The target is a DUF4440 domain-containing protein from Bacteroidota.

Target sequence: MIRGEVWKTVRGINRHWAVTEDMDSLALLLHPDMVMVSPDSKEPIRGRKQIVESYRGYARYAQTVSLVEREPSVQLYHNNKTAVVTYLYDLVIKVPSGETQQYSGRDMYTLIFEGGRWVAVAQHYSSLP

Starting nanobody, numbered sequentially along the chain: QVQLQESGGGLVQPGGSLRLSCAASGSTFSKFYFGWYRQVPGKERELVATITTSGGTSFADSARGRFTISRGNAKNTVYLQMNNLKPEDTAVYYCWSLHVESLFVHTWGQGTQVTVSS

Folding the sequences together gives this model.
Amino acid sequence: MIRGEVWKTVRGINRHWAVTEDMDSLALLLHPDMVMVSPDSKEPIRGRKQIVESYRGYARYAQTVSLVEREPSVQLYHNNKTAVVTYLYDLVIKVPSGETQQYSGRDMYTLIFEGGRWVAVAQHYSSLP
Amino acid sequence: QVQLQESGGGLVQPGGSLRLSCAASGSTFSKFYFGWYRQVPGKERELVATITTSGGTSFADSARGRFTISRGNAKNTVYLQMNNLKPEDTAVYYCWSLHVESLFVHTWGQGTQVTVSS
Repeated sequence: MIRGEVWKTVRGINRHWAVTEDMDSLALLLHPDMVMVSPDSKEPIRGRKQIVESYRGYARYAQTVSLVEREPSVQLYHNNKTAVVTYLYDLVIKVPSGETQQYSGRDMYTLIFEGGRWVAVAQHYSSLP
Repeated sequence: QVQLQESGGGLVQPGGSLRLSCAASGSTFSKFYFGWYRQVPGKERELVATITTSGGTSFADSARGRFTISRGNAKNTVYLQMNNLKPEDTAVYYCWSLHVESLFVHTWGQGTQVTVSS
């Protein structure tokens, strides 16, 4: 039940930027001070506002053809108030030229339970070797 | 991180041509999508042209047939050739890049002014 709620929150984040492109709903699942660590960038993106804008920039450039999450793991800590989530992903996008691009990677989220809901406080993603 | 430097803007008469350059440094050029956006004061930046790592291109309707985009590996530079310029092409032009693996981290250049005026 609790692990299922955490996983549903992470899938909700992914649905909001990749499927519905609903940045207002996406923002509700992110902590104001969230950080996102991405490949080939020395500096993380800091803050909910900046992270939402990065997803908005993606949505303006690319169309998500498919996003598949595989092998999810949910670890609970601190009396079930902190969660670490990992999963593998396969992503297919379409860029403005009409070309499709395929990505396989891994994602880690840290979430806290606060104000009656799960919110993401950190994310790290990278490509599979 | 990639750093982008635009050049080639200026004043041109209607019907004229300009070639904008965007020099990329600080990372591996071949791992980036590139594009050009433009902005008039009080409006959001709008996409003008893009080029993929494989050389696939796209253009805004307002640019199609008049502009071309290319990438030169030898100079780590992206080019926008603008022909038959019109007053409505007046804007600040920004080079833009996106690392193909990060997808959510994008970089802008400083901008170069293009003015098309009689």

All structures and binding effects here are computed predictions that would need confirming by experiment.

Does S58A/L98M improve the starting nanobody's predicted binding, or is it a liability?

It improves predicted binding, and the variant becomes the running best. In CDR2, A58 rests against target P96 as serine did, while in CDR3, M98 takes over leucine's contact with target Y61. Binder Y33 also gains a hydrogen bond to target Q101. Alanine may suit the nonpolar proline ring, and flexible methionine may fit the tyrosine better, but neither edit can be credited alone.

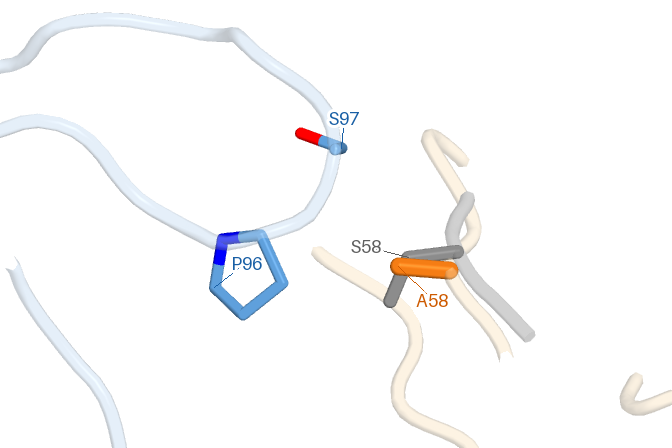
S58A beside target P96 and S97, with the old side chain in gray, the new one in orange and target residues in blue. These views use one predicted model apiece and draw its polar contacts as dashes; the text counts only contacts that most of the models share.

How is binding affected by T28D/H106N?

Positively, the prediction says, and both edits are carried forward. Position 28 in CDR1 has no lasting contact with the target before or after. In CDR3, N106 keeps histidine's packing against target G57 and adds a hydrogen bond to the backbone of target S54. Elsewhere, binder Y33, Y37 and L47 pick up contacts with target V95, R60 and P96, respectively, while the Y33 bond to target Q101 and a salt bridge from binder E44 to target R60 disappear. The asparagine's new bond is a plausible contributor, though its effect is not isolated.

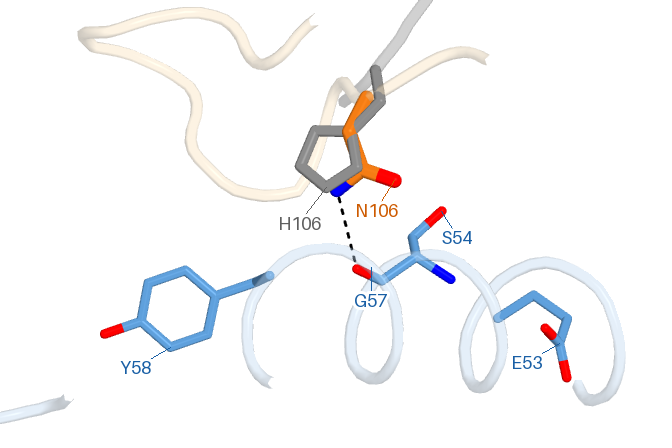
H106N beside target E53, S54, G57 and Y58.

Does L103A give this binder better predicted affinity than the running best has?

No, far poorer predicted affinity, so leucine stays. Binder L103 in CDR3 nestles against target Y58, I93 and Y103, and with alanine there, no reliable bound arrangement emerges. A lone methyl group probably leaves too much of this hydrophobic patch unfilled.

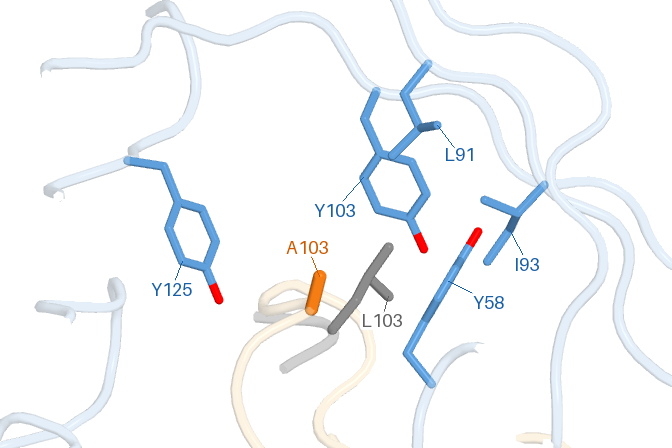
L103A laid onto the earlier design's pose, among target Y58, L91, I93, Y103 and Y125.

Where does the E101R variant stand relative to the running best in terms of binding the target?

It is predicted to stand ahead, and it becomes the running best. Binder E101 in CDR3 only grazes target P39, Y103 and Y125, whereas R101 forms a salt bridge with target D40. In the starting design the glutamate lies close to that same aspartate, so the gain likely comes from replacing a like charge with an opposite one.

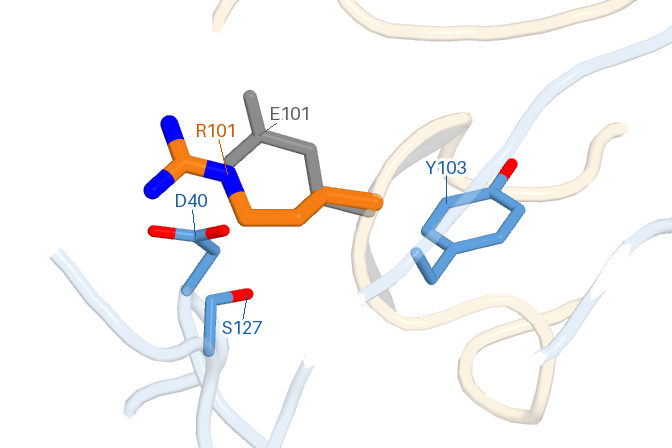
E101R with target D40, Y103 and S127.

Does the binder edit S54L improve predicted binding, or is it a liability?

Neither; it is roughly neutral in the prediction and is not adopted. This CDR2 serine hydrogen-bonds to target E99, and leucine lies against the same residue instead. The new packing may offset the lost bond, or the bond may be worth little.

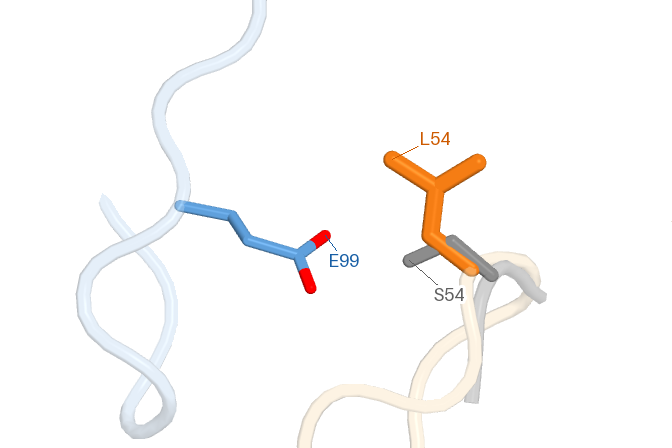
Binder S54L next to target E99.

How is binding affected by G56P/S102G?

Very negatively, as computed, and the running best stands. Binder G56 in CDR2 only brushes target S97 and E99, while S102 in CDR3 sits against target P39 and makes a backbone hydrogen bond to target Y125. The variant cannot be placed on the target with confidence. Proline restricts a backbone and glycine loosens it, so either edit could disturb its loop.

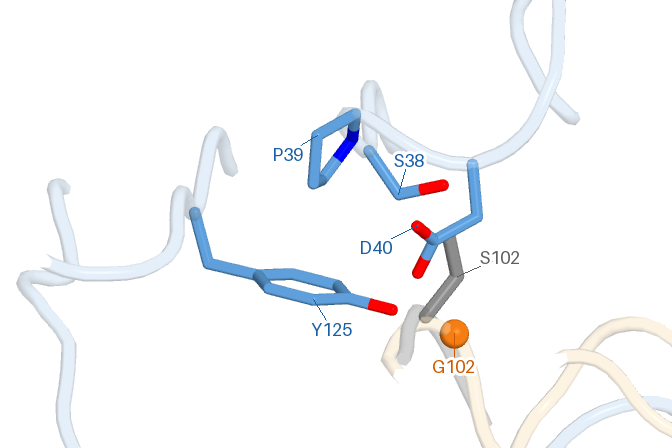
S102G near target S38, P39, D40 and Y125.

Does Y33V/V105A give better predicted affinity than the running best has?

No, much poorer predicted affinity, and both edits are dropped. In CDR1, Y33 spans target Y61 and V95, but valine reaches only Y61. In CDR3, V105 leans on target S41, whereas alanine merely skims target S38, I45 and Y125. Binder T50 and T52 lose their hydrogen bonds to target Y61 and E99, although binder E44 regains its salt bridge. Both smaller side chains give up packing, which may loosen the wider interface.

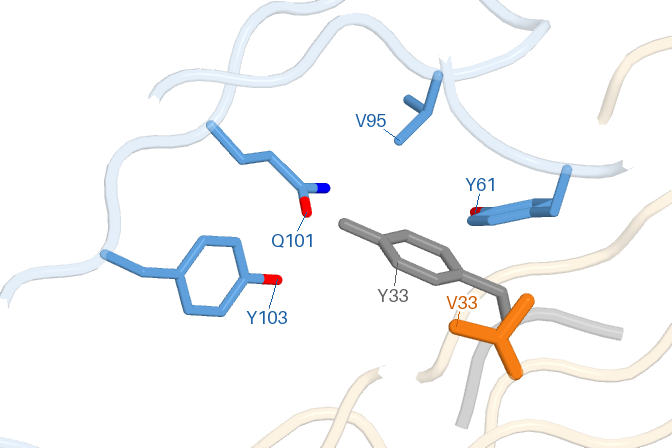
Y33V with target Y61, V95, Q101 and Y103.

Where does V100P/F104L stand relative to the running best in binding the target?

Behind it, according to the prediction, so neither CDR3 edit is kept. P100 preserves the backbone hydrogen bond to target Y103. Binder F104 fits among target W17, Y55, Y58 and Y125; leucine keeps the three tyrosines and adds target M36 and S54, but loses W17. Despite some new contacts elsewhere, binder T50 also loses its bond to target Y61 and its contact with P96. This aromatic pocket may prefer a phenyl ring, though the proline could share the blame.

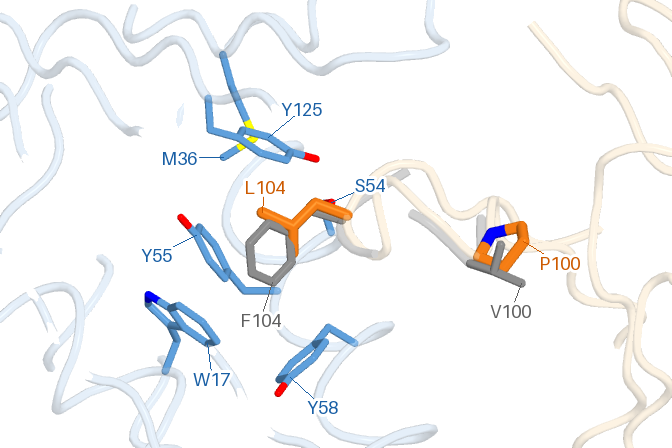
V100P/F104L with target W17, M36, S54, Y55, Y58 and Y125.

Does M98F/N106Q improve predicted binding, or is it a liability?

Neither; predicted binding is about the same, and M98 and N106 remain in CDR3. F98 touches target Y58 and Y61 just as methionine does. Q106 retains both the hydrogen bond to the backbone of target S54 and the contact with target G57. Each edit conserves the local chemistry, one hydrophobic and the other an amide, which may explain the tolerance, though opposing effects could also cancel.

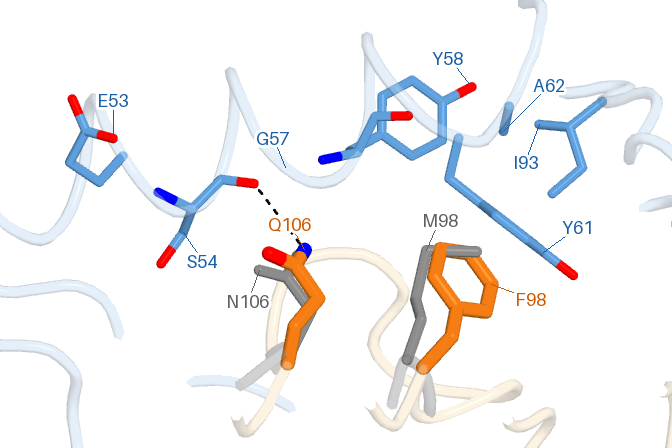
M98F/N106Q with target residues including S54, G57, Y58 and Y61.

How is binding affected by Y33I/L103F?

Predicted binding falls sharply, and the pair is set aside. I33 in CDR1 holds on to target Y61 but loses V95, as valine does. In CDR3, F103 keeps target Y58 but trades target I93 and Y103 for L91 and Y125. Binder T50 again loses its bond to target Y61. Isoleucine may lack tyrosine's reach, and the phenyl ring may fit leucine's space poorly, but their costs cannot be separated.

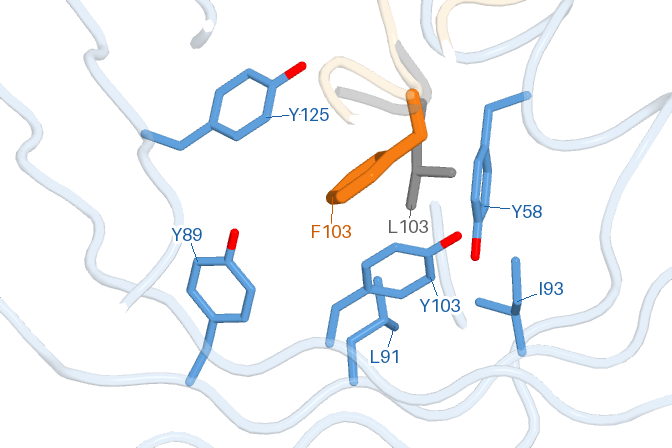
L103F among target Y58, Y89, L91, I93, Y103 and Y125.

Does V100F/S102L give the binder better predicted affinity than the running best has?

No, its predicted affinity is far poorer, and the running best is unchanged. Within CDR3, F100 keeps the backbone bond to target Y103. L102 spreads over target S38, P39, D40 and Y125 but lacks serine's backbone bond to Y125, which now bonds to the backbone of binder F104. Binder Y37 and T50 both lose contacts. The added bulk may shift the loop at the expense of the fit elsewhere.

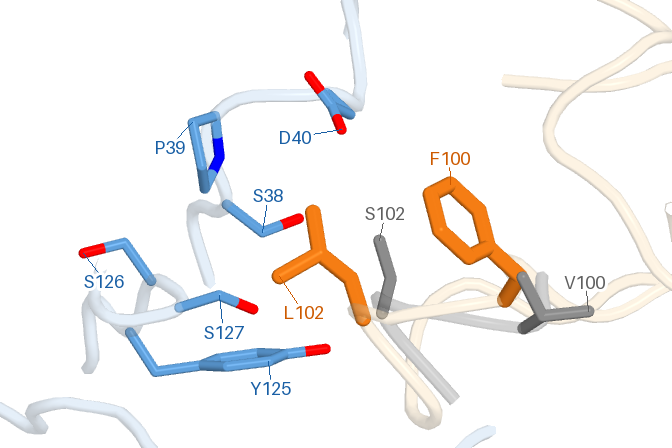
V100F/S102L with target residues including S38, P39, D40 and Y125.

Where does the T52N/A58L variant stand against the running best in binding the target?

Far behind in the prediction, so both CDR2 edits are discarded. T52 packs against target E99 and hydrogen-bonds to it, while N52 finds no stable partner. L58 extends alanine's contact with target P96 to S97, yet binder Y33, Y37 and T50 each lose an interaction. Losing threonine's hold on E99, crowding near P96, or both could be responsible.

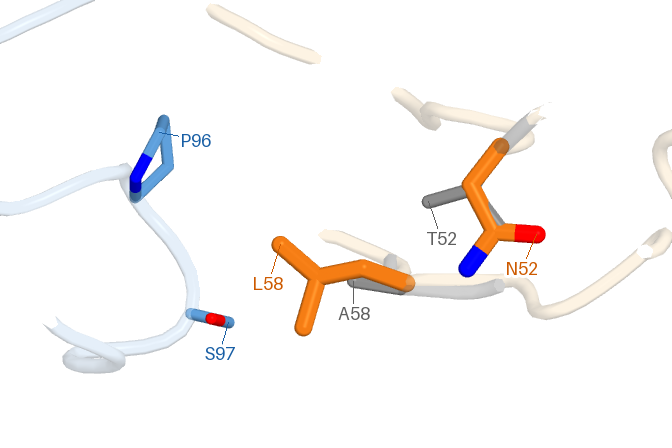
T52N/A58L near target P96 and S97, with the old binder laid onto the new pose.

Does V100F/F104Y improve predicted binding, or is it a liability?

It is predicted to be a serious liability and is not kept. The backbone bond from binder position 100 to target Y103 again survives. Further along CDR3, Y104 keeps target W17, Y55 and Y125 but exchanges Y58 for M36, and binder T50 and T52 lose their hydrogen bonds. The pocket may accommodate an added hydroxyl poorly. However, both trials containing V100F fare badly, so that edit is just as much a suspect.

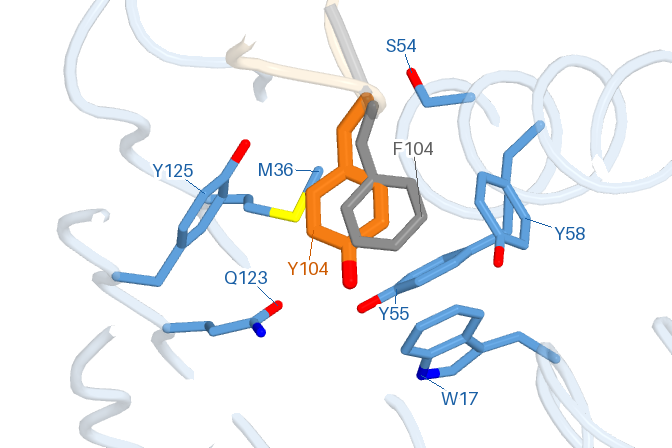
F104Y among target residues including W17, M36, Y55, Y58 and Y125.

How is binding affected by W96E/H99W?

The computed effect is strongly negative, and the running best holds. In CDR3, W96 covers target G57 and Y61, and H99 lies against target D40. The variant yields no trustworthy complex, so its contacts are unknown. Glutamate replaces a broad aromatic surface with a charge, while tryptophan may be too large beside D40; either could account for the drop.

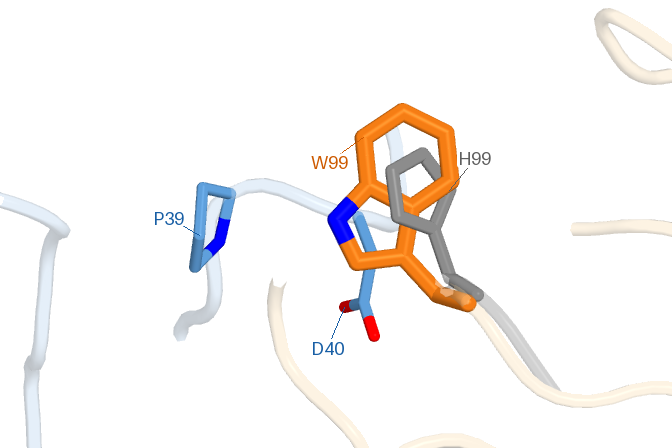
H99W beside target P39 and D40.

Does T50E/N106V give better predicted affinity than the running best has?

No, far poorer predicted affinity, and neither edit is adopted. T50 in CDR2 hydrogen-bonds to target Y61 and touches both Y61 and P96, while N106 in CDR3 bonds to the backbone of target S54 and rests on G57. How the variant would sit is uncertain. Glutamate may force a long, charged side chain into a snug site, and valine's side chain cannot hydrogen-bond, so both are possible causes.

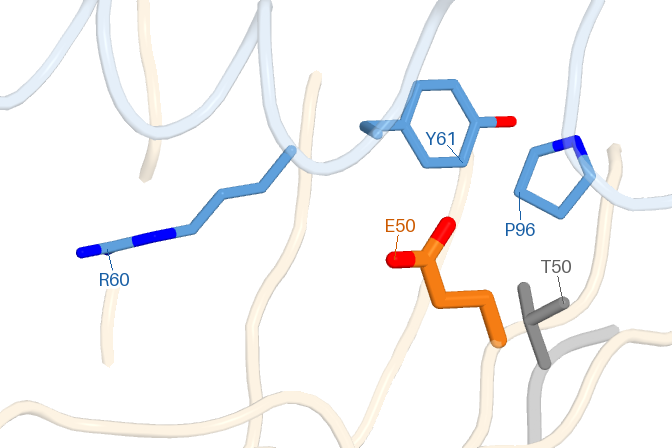
T50E with target R60, Y61 and P96.

The best design overall comes from the fourth trial and carries T28D/S58A/L98M/E101R/H106N. It is predicted to bind far better than the starting nanobody, and its interface is modelled with confidence.

Final sequence: QVQLQESGGGLVQPGGSLRLSCAASGSDFSKFYFGWYRQVPGKERELVATITTSGGTAFADSARGRFTISRGNAKNTVYLQMNNLKPEDTAVYYCWSMHVRSLFVNTWGQGTQVTVSS

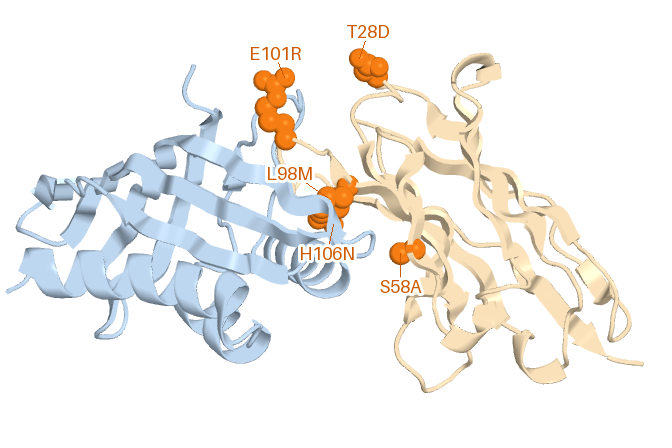
The whole final complex, with the target in pale blue, the binder in pale orange and the side chains that differ from the start as orange spheres.

The predictions favor a binder whose CDR3 lays well-fitted hydrophobic side chains on the target's aromatic surface. The clearest case is binder L103, against target Y58, I93 and Y103. Paired edits also point to keeping binder F104 among target W17, Y55, Y58 and Y125, binder W96 on target G57 and Y61, and Y33 in CDR1 across target Y61 and V95. Methionine or phenylalanine appears acceptable at binder position 98.

Around that core, the predictions favor a positive charge at binder position 101 facing target D40, an amide at 106 for the backbone of target S54, and a small residue at 58 beside target P96. They also favor threonines at binder positions 50 and 52, bonding to target Y61 and E99. The T50 bond is missing from every variant that falls behind and still has a dependable modelled complex.

The changes to avoid, on these predictions, are an acidic side chain near target D40 and trimming binder L103 to alanine. With less certainty, because the edits come in pairs, the same goes for shrinking binder Y33, adding bulk at 58, 99, 100 or 102, placing a negative charge at 50 or 96, and introducing proline or glycine into the contacting loops.